# Nanobody substitutions against a BrnT family toxin

The target was a BrnT family toxin from Alphaproteobacteria.

Target sequence: MFEWDEKKNRSCKEERGFDFSIVHDFDFATAVIFADDRKDYGEIRYKAYNMIAGVLYNVVFTLRGQNLRIISIRRVHEKEGKRYGF

Starting nanobody, numbered sequentially along the chain: EVQLVESGGGLVQAGDSLRLSCTASGRISRSPIIAWFRQAPGKEREFVSVIAWRTGSTDYADSVRGRFSISADSAKNTVYLQMNSLKPEDTAVYYCAVVNFYYNEETGENDFIMHWGQGTQVTVSS

In silico complex, binder last:
């Protein structure tokens, strides 16, 4: 199951115009996924890049038991997208 | 149906090396995440290492960094954990796990399922 912090979810909706439920439209199966190499979080995070309806997104998440915890979702600028083949 | 089979465990001496294998069968997405976990007697299952299949991106728990190396062989649908400079504290059952992403046609949503292997015992004597 997907899960998230509701405060972060509301902030995303207010600031970016979408909430974390957009993750259900995000195709992880074809996404470009990396492990996050920063060590200061105390847990392993992943970043995934893929398109939703022609717009490129970055989804940061972690694995907790049987759940995928969404940390953040943002639209991706053209320069960053080109770095990952988009 | 996805199945994971771990192999390569055994009894070794401190300082030795072992290579664990995790071979997947069944339908797996193009971009799964494969991880190794371990569980020592009386302890919680803990993260060891991870690889993102499509990109080859990896990470490690601090307790094994520099000693363990994860890699993949796409032709064999197999992920390896090379364990060097083994210590008695590495003694545990090692589990392979796969996060398999898919599109759920019944709900119309993208989703995932997590699969676990049965585990392979690694014992490191002093």

All structures and outcomes here were predicted by computer rather than measured.

## Round 1

Changing Asn110 to His in CDR3 raised predicted affinity. Asn had hydrogen-bonded to the backbone of target His24, Asp25 and Phe26. His kept only the main-chain bond to His24, but lay against the whole stretch from His24 to Asp27, suggesting that a ring's broad contact outweighed the lost bonds. This variant became the parent sequence.

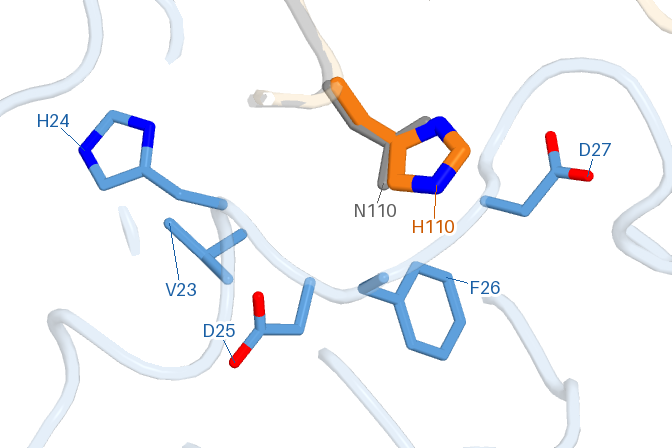
Asn110 to His beside target Val23 to Asp27, with the old side chain gray, the new one orange and target residues blue. In every panel, a dashed line is a polar contact in that particular model; the text follows the consensus of the predictions, so the two can differ.

## Round 2

With Ala52 to Leu in CDR2 and Phe101 to Asp in CDR3, the nanobody was predicted to bind far worse, and the pair was discarded. No reliable complex emerged. Ala52 had touched target Ile33, while Phe101 had nestled among target Phe28, Ala29, Ile33 and Leu68. Burying a charge there would probably be costly, although Leu52 may have contributed.

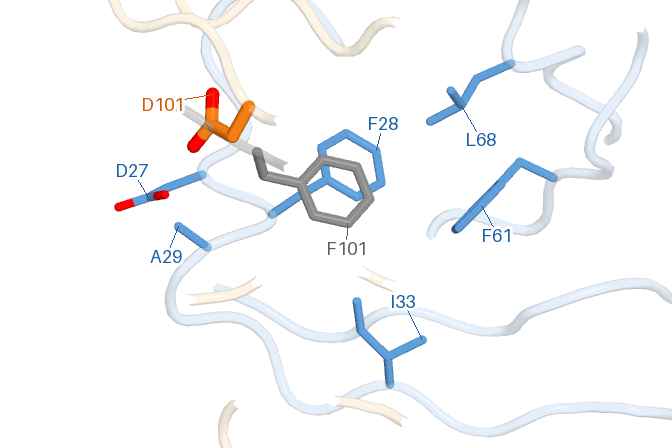
Phe101 to Asp among target Phe28, Ala29, Ile33, Phe61 and Leu68.

## Round 3

Ala52 to Ile together with Phe112 to Tyr in CDR3 was predicted to bind better. Ile52 reached beyond target Ile33 to Phe34 and Tyr46. Tyr112 stayed against target Met1, Phe2, Asn67 and Leu68, left Gln66, and added hydrogen bonds to the backbone of Met1 and Leu68. Binder Ile33 lost touch with target Ile33. Fuller hydrophobic contact or the new hydroxyl could explain the gain, and both substitutions entered the parent sequence.

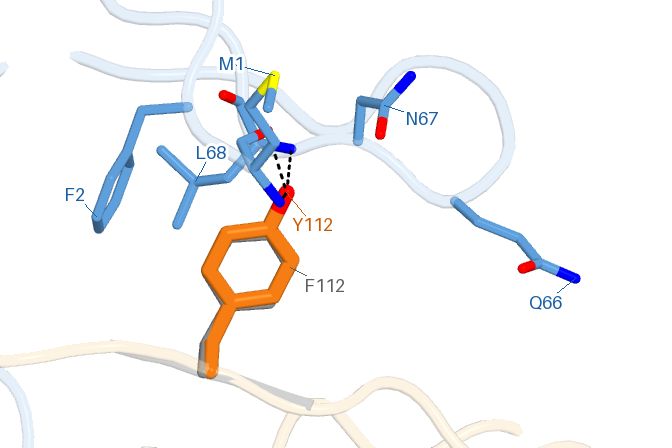
Phe112 to Tyr with target Met1, Phe2, Gln66, Asn67 and Leu68.

## Round 4

Glu109 to Arg in CDR3 left predicted affinity essentially unchanged. Glu had both touched and hydrogen-bonded to target His24, whereas Arg only touched it. Apparently neither that bond nor the sign of the charge mattered much. The parent sequence kept Glu.

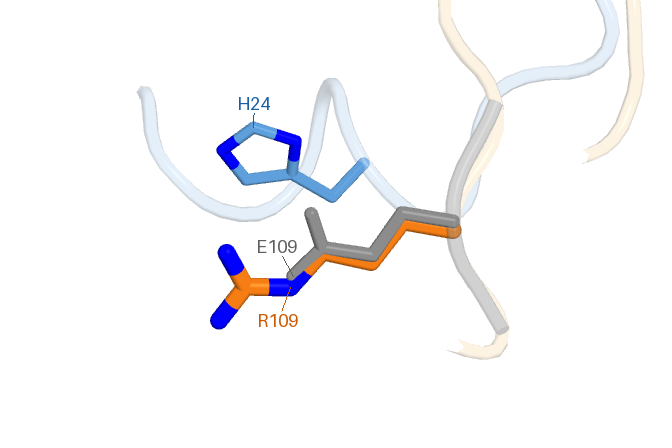
Glu109 to Arg next to target His24.

## Round 5

Predicted affinity fell sharply with Ile52 to Leu plus Val99 to Met in CDR3, so neither was kept. Leu52 retained Ile's partners and added target Ala35, while Met99 extended from target Leu63 to Leu68. These contacts do not explain the loss. Both substitutions removed beta-branched side chains, which may have suited the local backbone better.

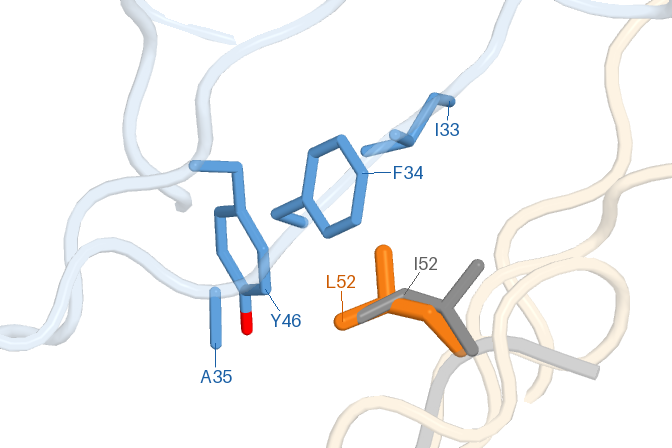
Ile52 to Leu against target Ile33, Phe34, Ala35 and Tyr46.

## Round 6

The pairing of Arg54 to Thr in CDR2 with Phe101 to Thr was predicted to bind much worse and was dropped. The variant could not be placed convincingly on the target. Arg54 had hydrogen-bonded to the backbone of target Thr30 and Ala31, and Phe101 had covered target Phe28, Ala29 and Leu68. Thr was plausibly too short for either job.

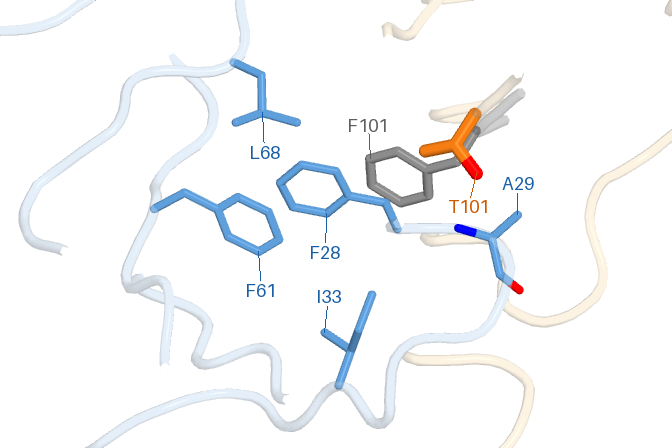
Phe101 to Thr among target Phe28, Ala29, Ile33, Phe61 and Leu68.

## Round 7

Phe101 to Tyr and Tyr112 to Ala together caused a large fall in predicted affinity, leaving the parent sequence in place. The binding arrangement became uncertain. Ala could not supply the ring and hydroxyl that had engaged target Met1, Phe2, Asn67 and Leu68, and Tyr101 may have pushed a polar group into a hydrophobic site. Their effects could not be separated.

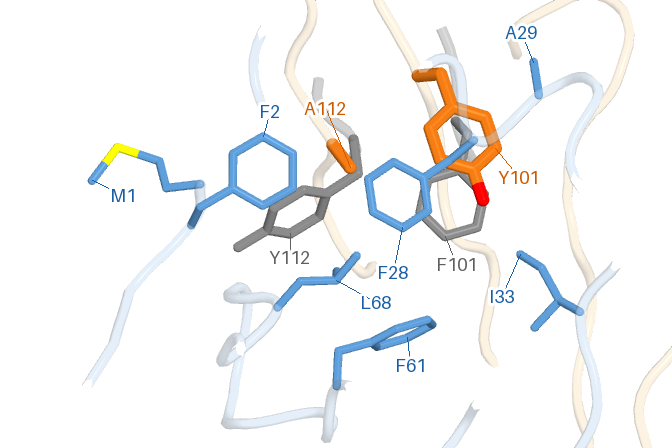
Tyr112 to Ala and Phe101 to Tyr, with target Met1, Phe2, Phe28, Ala29 and Leu68.

## Round 8

Substituting binder Ile33 to Arg in CDR1 lowered predicted affinity steeply, and Ile was retained. Ile had rested against the aromatic rings of target Tyr46 and Phe61; with Arg, no dependable complex was obtained. A long, charged side chain probably could not fit this greasy strand surface.

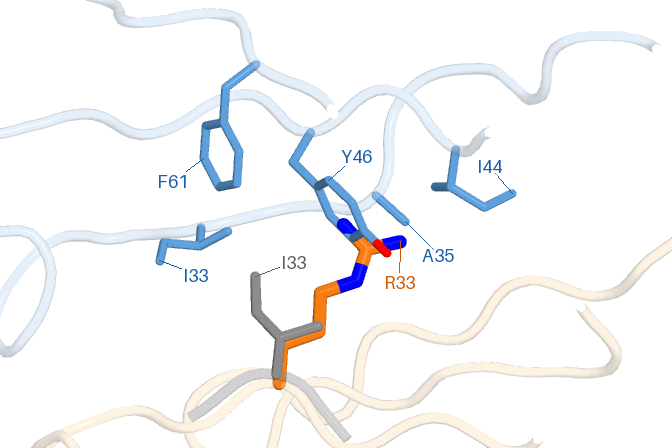
Binder Ile33 to Arg, laid onto the parent sequence's pose near target Ile33, Ile44, Tyr46 and Phe61.

## Round 9

Ile52 to Trp was predicted to bind worse and was not adopted. Ile had contacted target Ile33, Phe34 and Tyr46, but Trp met Val32 and Ile33 instead. The indole seemed too bulky to sit in the same place, so shape appeared to matter as well as hydrophobicity.

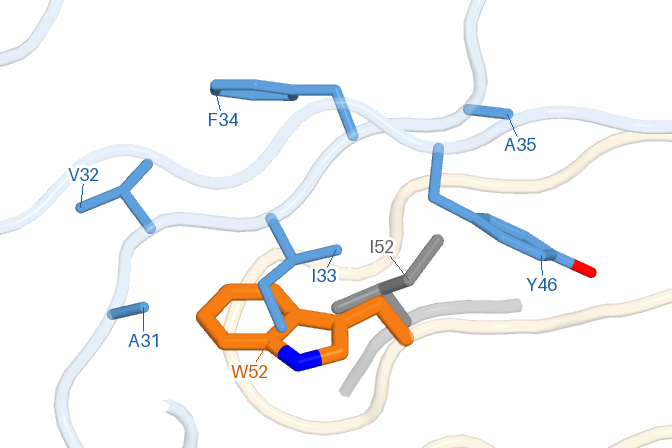
Ile52 to Trp beside target Val32, Ile33, Phe34 and Tyr46.

## Round 10

After Tyr112 to Ile, predicted affinity dropped a long way, and Tyr stayed. Ile still touched target Met1, Phe2 and Leu68, but lost Asn67 and the backbone hydrogen bonds, while binder Phe101 lost contact with target Leu68. Since Phe had served here earlier, the missing ring probably mattered alongside the missing hydroxyl.

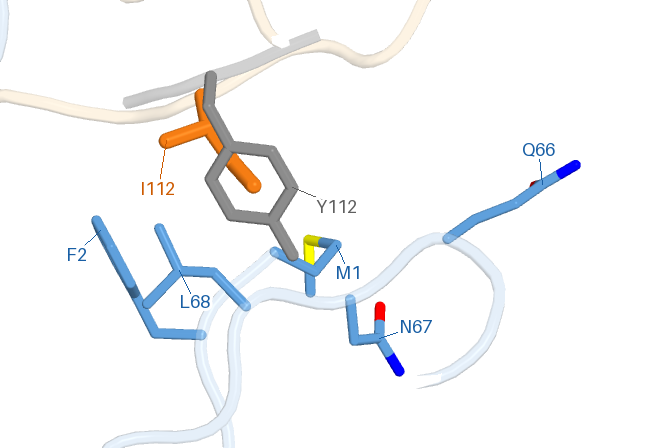
Tyr112 to Ile with target Met1, Phe2, Gln66, Asn67 and Leu68.

## Round 11

The variant carrying Ser57 to Pro in CDR2 was predicted to bind far worse and was set aside. Ser had leaned against target Phe34 and hydrogen-bonded to the backbone of Ala35. Pro only grazed that strand, and binder Thr55 also lost contact with Phe34. Pro cannot donate a hydrogen bond, and its rigid ring may have distorted CDR2.

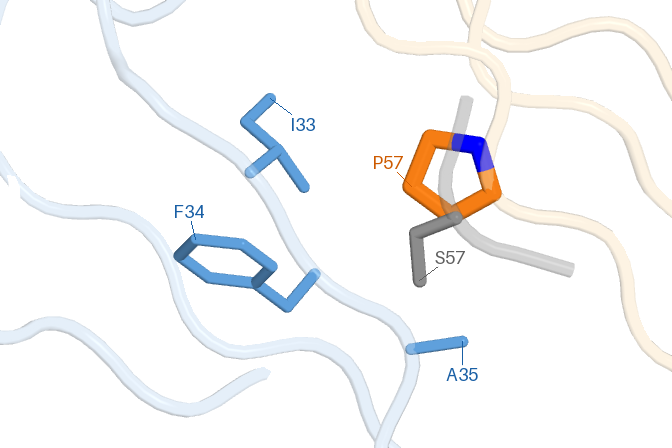
Ser57 to Pro along target Ile33, Phe34 and Ala35.

## Round 12

Combining Ser57 to Met with Asp111 to Gly in CDR3 reduced predicted affinity, so the parent sequence stood. Met57 touched target Phe34 and Ala35 without Ser's hydrogen bond, while position 111 only brushed target Phe2 either way. Binder Thr55 lost its hold on target Ile33 and Phe34, and binder Ile33 left target Tyr46, although binder Trp116 reached target Gln66. A displaced CDR2 was a plausible cause, but Gly might also have loosened CDR3.

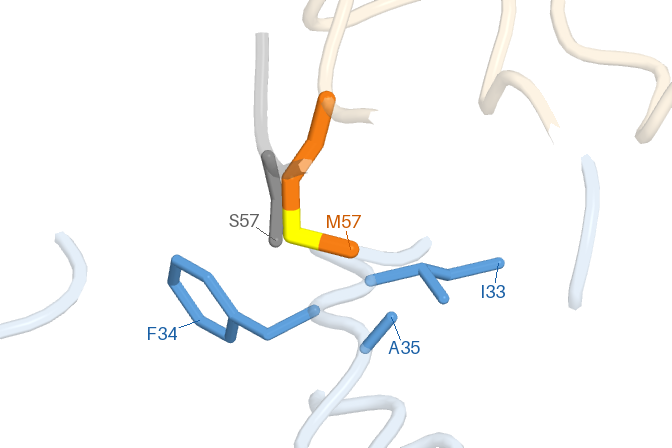
Ser57 to Met along target Ile33, Phe34 and Ala35.

## Round 13

Ser31 to Leu in CDR1 was predicted to bind worse and was not carried forward. Ser had hydrogen-bonded to the backbone of target Ala31, whereas Leu made no consistent contact. A small polar residue seemed better suited to this target loop.

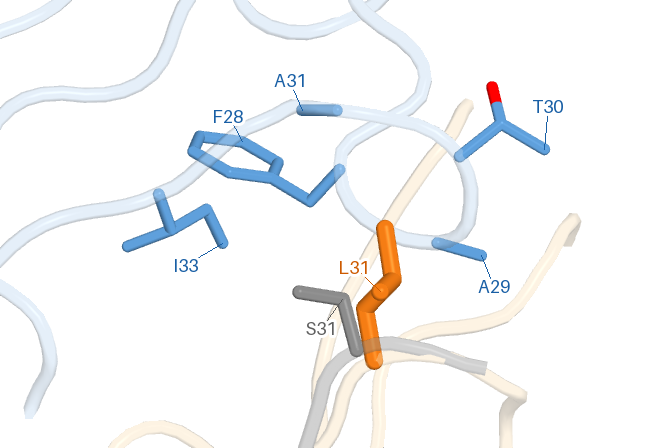
Ser31 to Leu near target Ala29, Thr30 and Ala31.

## Round 14

Val50 to Leu with Arg54 to Tyr, both in CDR2, brought a steep decline in predicted affinity and was rejected. Leu50 still met target Tyr46, but Tyr54 found no lasting partner in place of Arg's hydrogen bonds. Binder Ile33 and Ile52 lost target Tyr46, and Ser57 lost its packing against target Phe34. New contacts from binder Asp59 to target Ala35 and binder Trp116 to target Gln66 did not compensate. The larger Leu may have crowded its neighbours, though Tyr54 could equally be responsible.

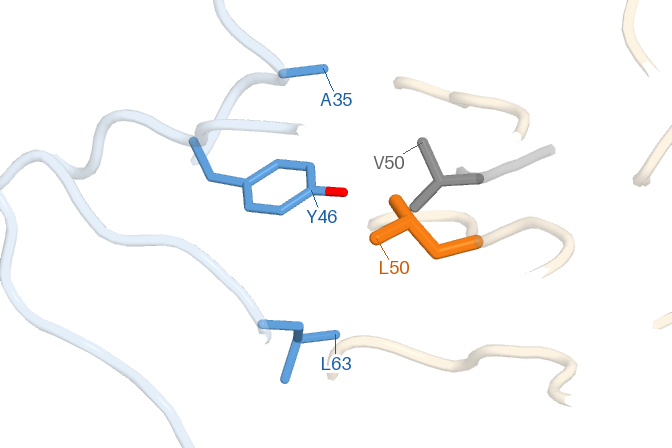
Val50 to Leu with target Ala35, Tyr46 and Leu63.

## Round 15

With Val99 to Glu, the nanobody was predicted to bind much worse, so Val remained. Both residues touched target Leu63, and binder Tyr112 even gained a hydrogen bond to the backbone of target Gln66. The likely cost was a carboxylate held against a hydrophobic surface, though the earlier Met variant hinted that length could also matter.

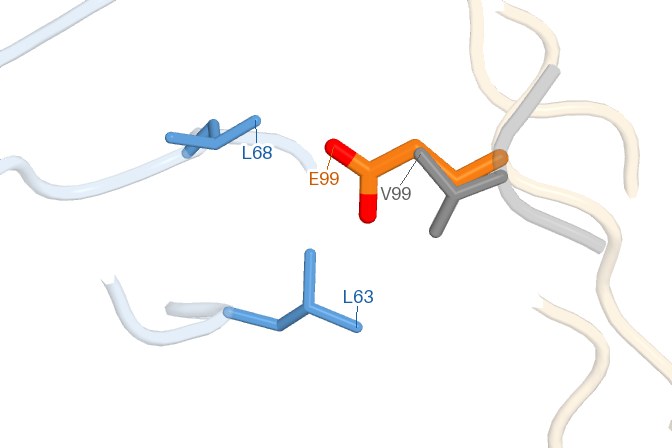
Val99 to Glu beside target Leu63 and Leu68.

## Round 16

Predicted affinity fell with Ile52 to Leu and Arg54 to Lys, and neither was kept. Leu52 held target Ile33 and Phe34 but lost Tyr46. Lys54 did not reproduce Arg's hydrogen bonds to target Thr30 and Ala31, despite sharing its charge. Binder Thr55 and Ser57 also lost contacts along the target strand, while binder Trp116 gained target Gln66. Even conservative changes apparently unsettled CDR2.

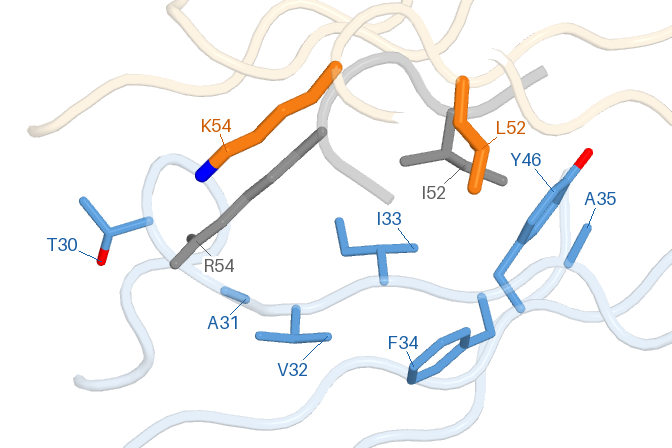
Ile52 to Leu and Arg54 to Lys along target Thr30 to Ala35 and Tyr46.

## Round 17

Glu109 to Arg combined with Met114 to Ile in CDR3 was predicted to bind better and became the parent sequence. Met114 had only skimmed target Gly65 and Gln66, whereas Ile settled against Leu63, Gln66 and Asn67. Binder Phe37 now reached target Leu63, and Val99 switched from that residue to target Leu68. Arg109 again touched target His24 without a hydrogen bond. Because Arg alone had been neutral, the gain probably came from the closer fit of Ile114.

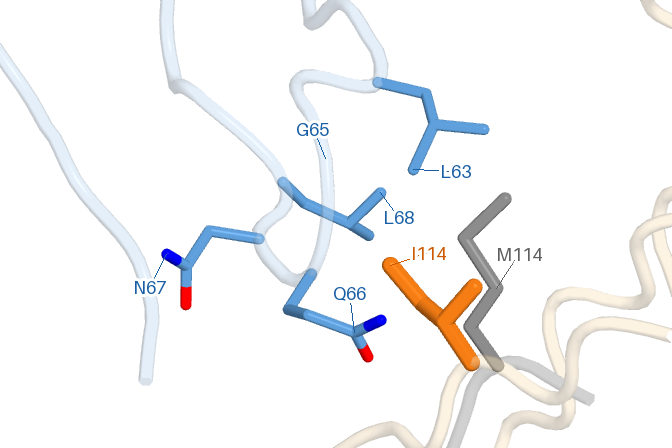
Met114 to Ile with target Leu63, Gly65, Gln66, Asn67 and Leu68.

## The final design and what this target favors

The best design carried Ala52 to Ile, Glu109 to Arg, Asn110 to His, Phe112 to Tyr and Met114 to Ile. It was predicted to bind far better than the starting nanobody, with a confidently modelled interface.

Final sequence: EVQLVESGGGLVQAGDSLRLSCTASGRISRSPIIAWFRQAPGKEREFVSVIIWRTGSTDYADSVRGRFSISADSAKNTVYLQMNSLKPEDTAVYYCAVVNFYYNEETGRHDYIIHWGQGTQVTVSS

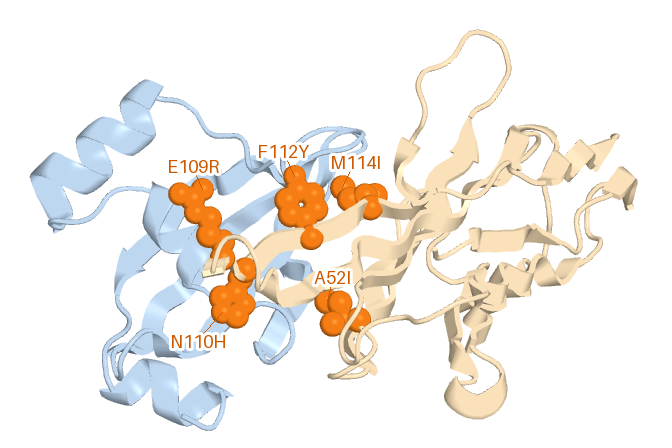
The whole final complex, with the target pale blue, the binder pale orange and side chains that differ from the start as orange spheres.

The predictions favored well-fitted hydrophobic side chains across the target's strands: binder Ile33 against Tyr46 and Phe61, Ile52 against target Ile33 to Ala35 and Tyr46, and Val99 and Ile114 around target Leu63 and Leu68. They also favored rings in CDR3: His110 along target His24 to Asp27, Tyr112 at the target's N-terminus and Leu68, and Phe101 by target Phe28 and Ala29, although Phe101 was only ever changed alongside another residue.

Around that core, the predictions favored small polar residues at binder positions 31 and 57, and possibly Arg54, though their hydrogen bonds did not persist in the final model. Position 109 tolerated either charge. The substitutions to avoid, on these predictions, were charges at binder positions 33 and 99, Trp and probably Leu at 52, Leu at 31, Pro at 57, and loss of the aromatic ring at 112.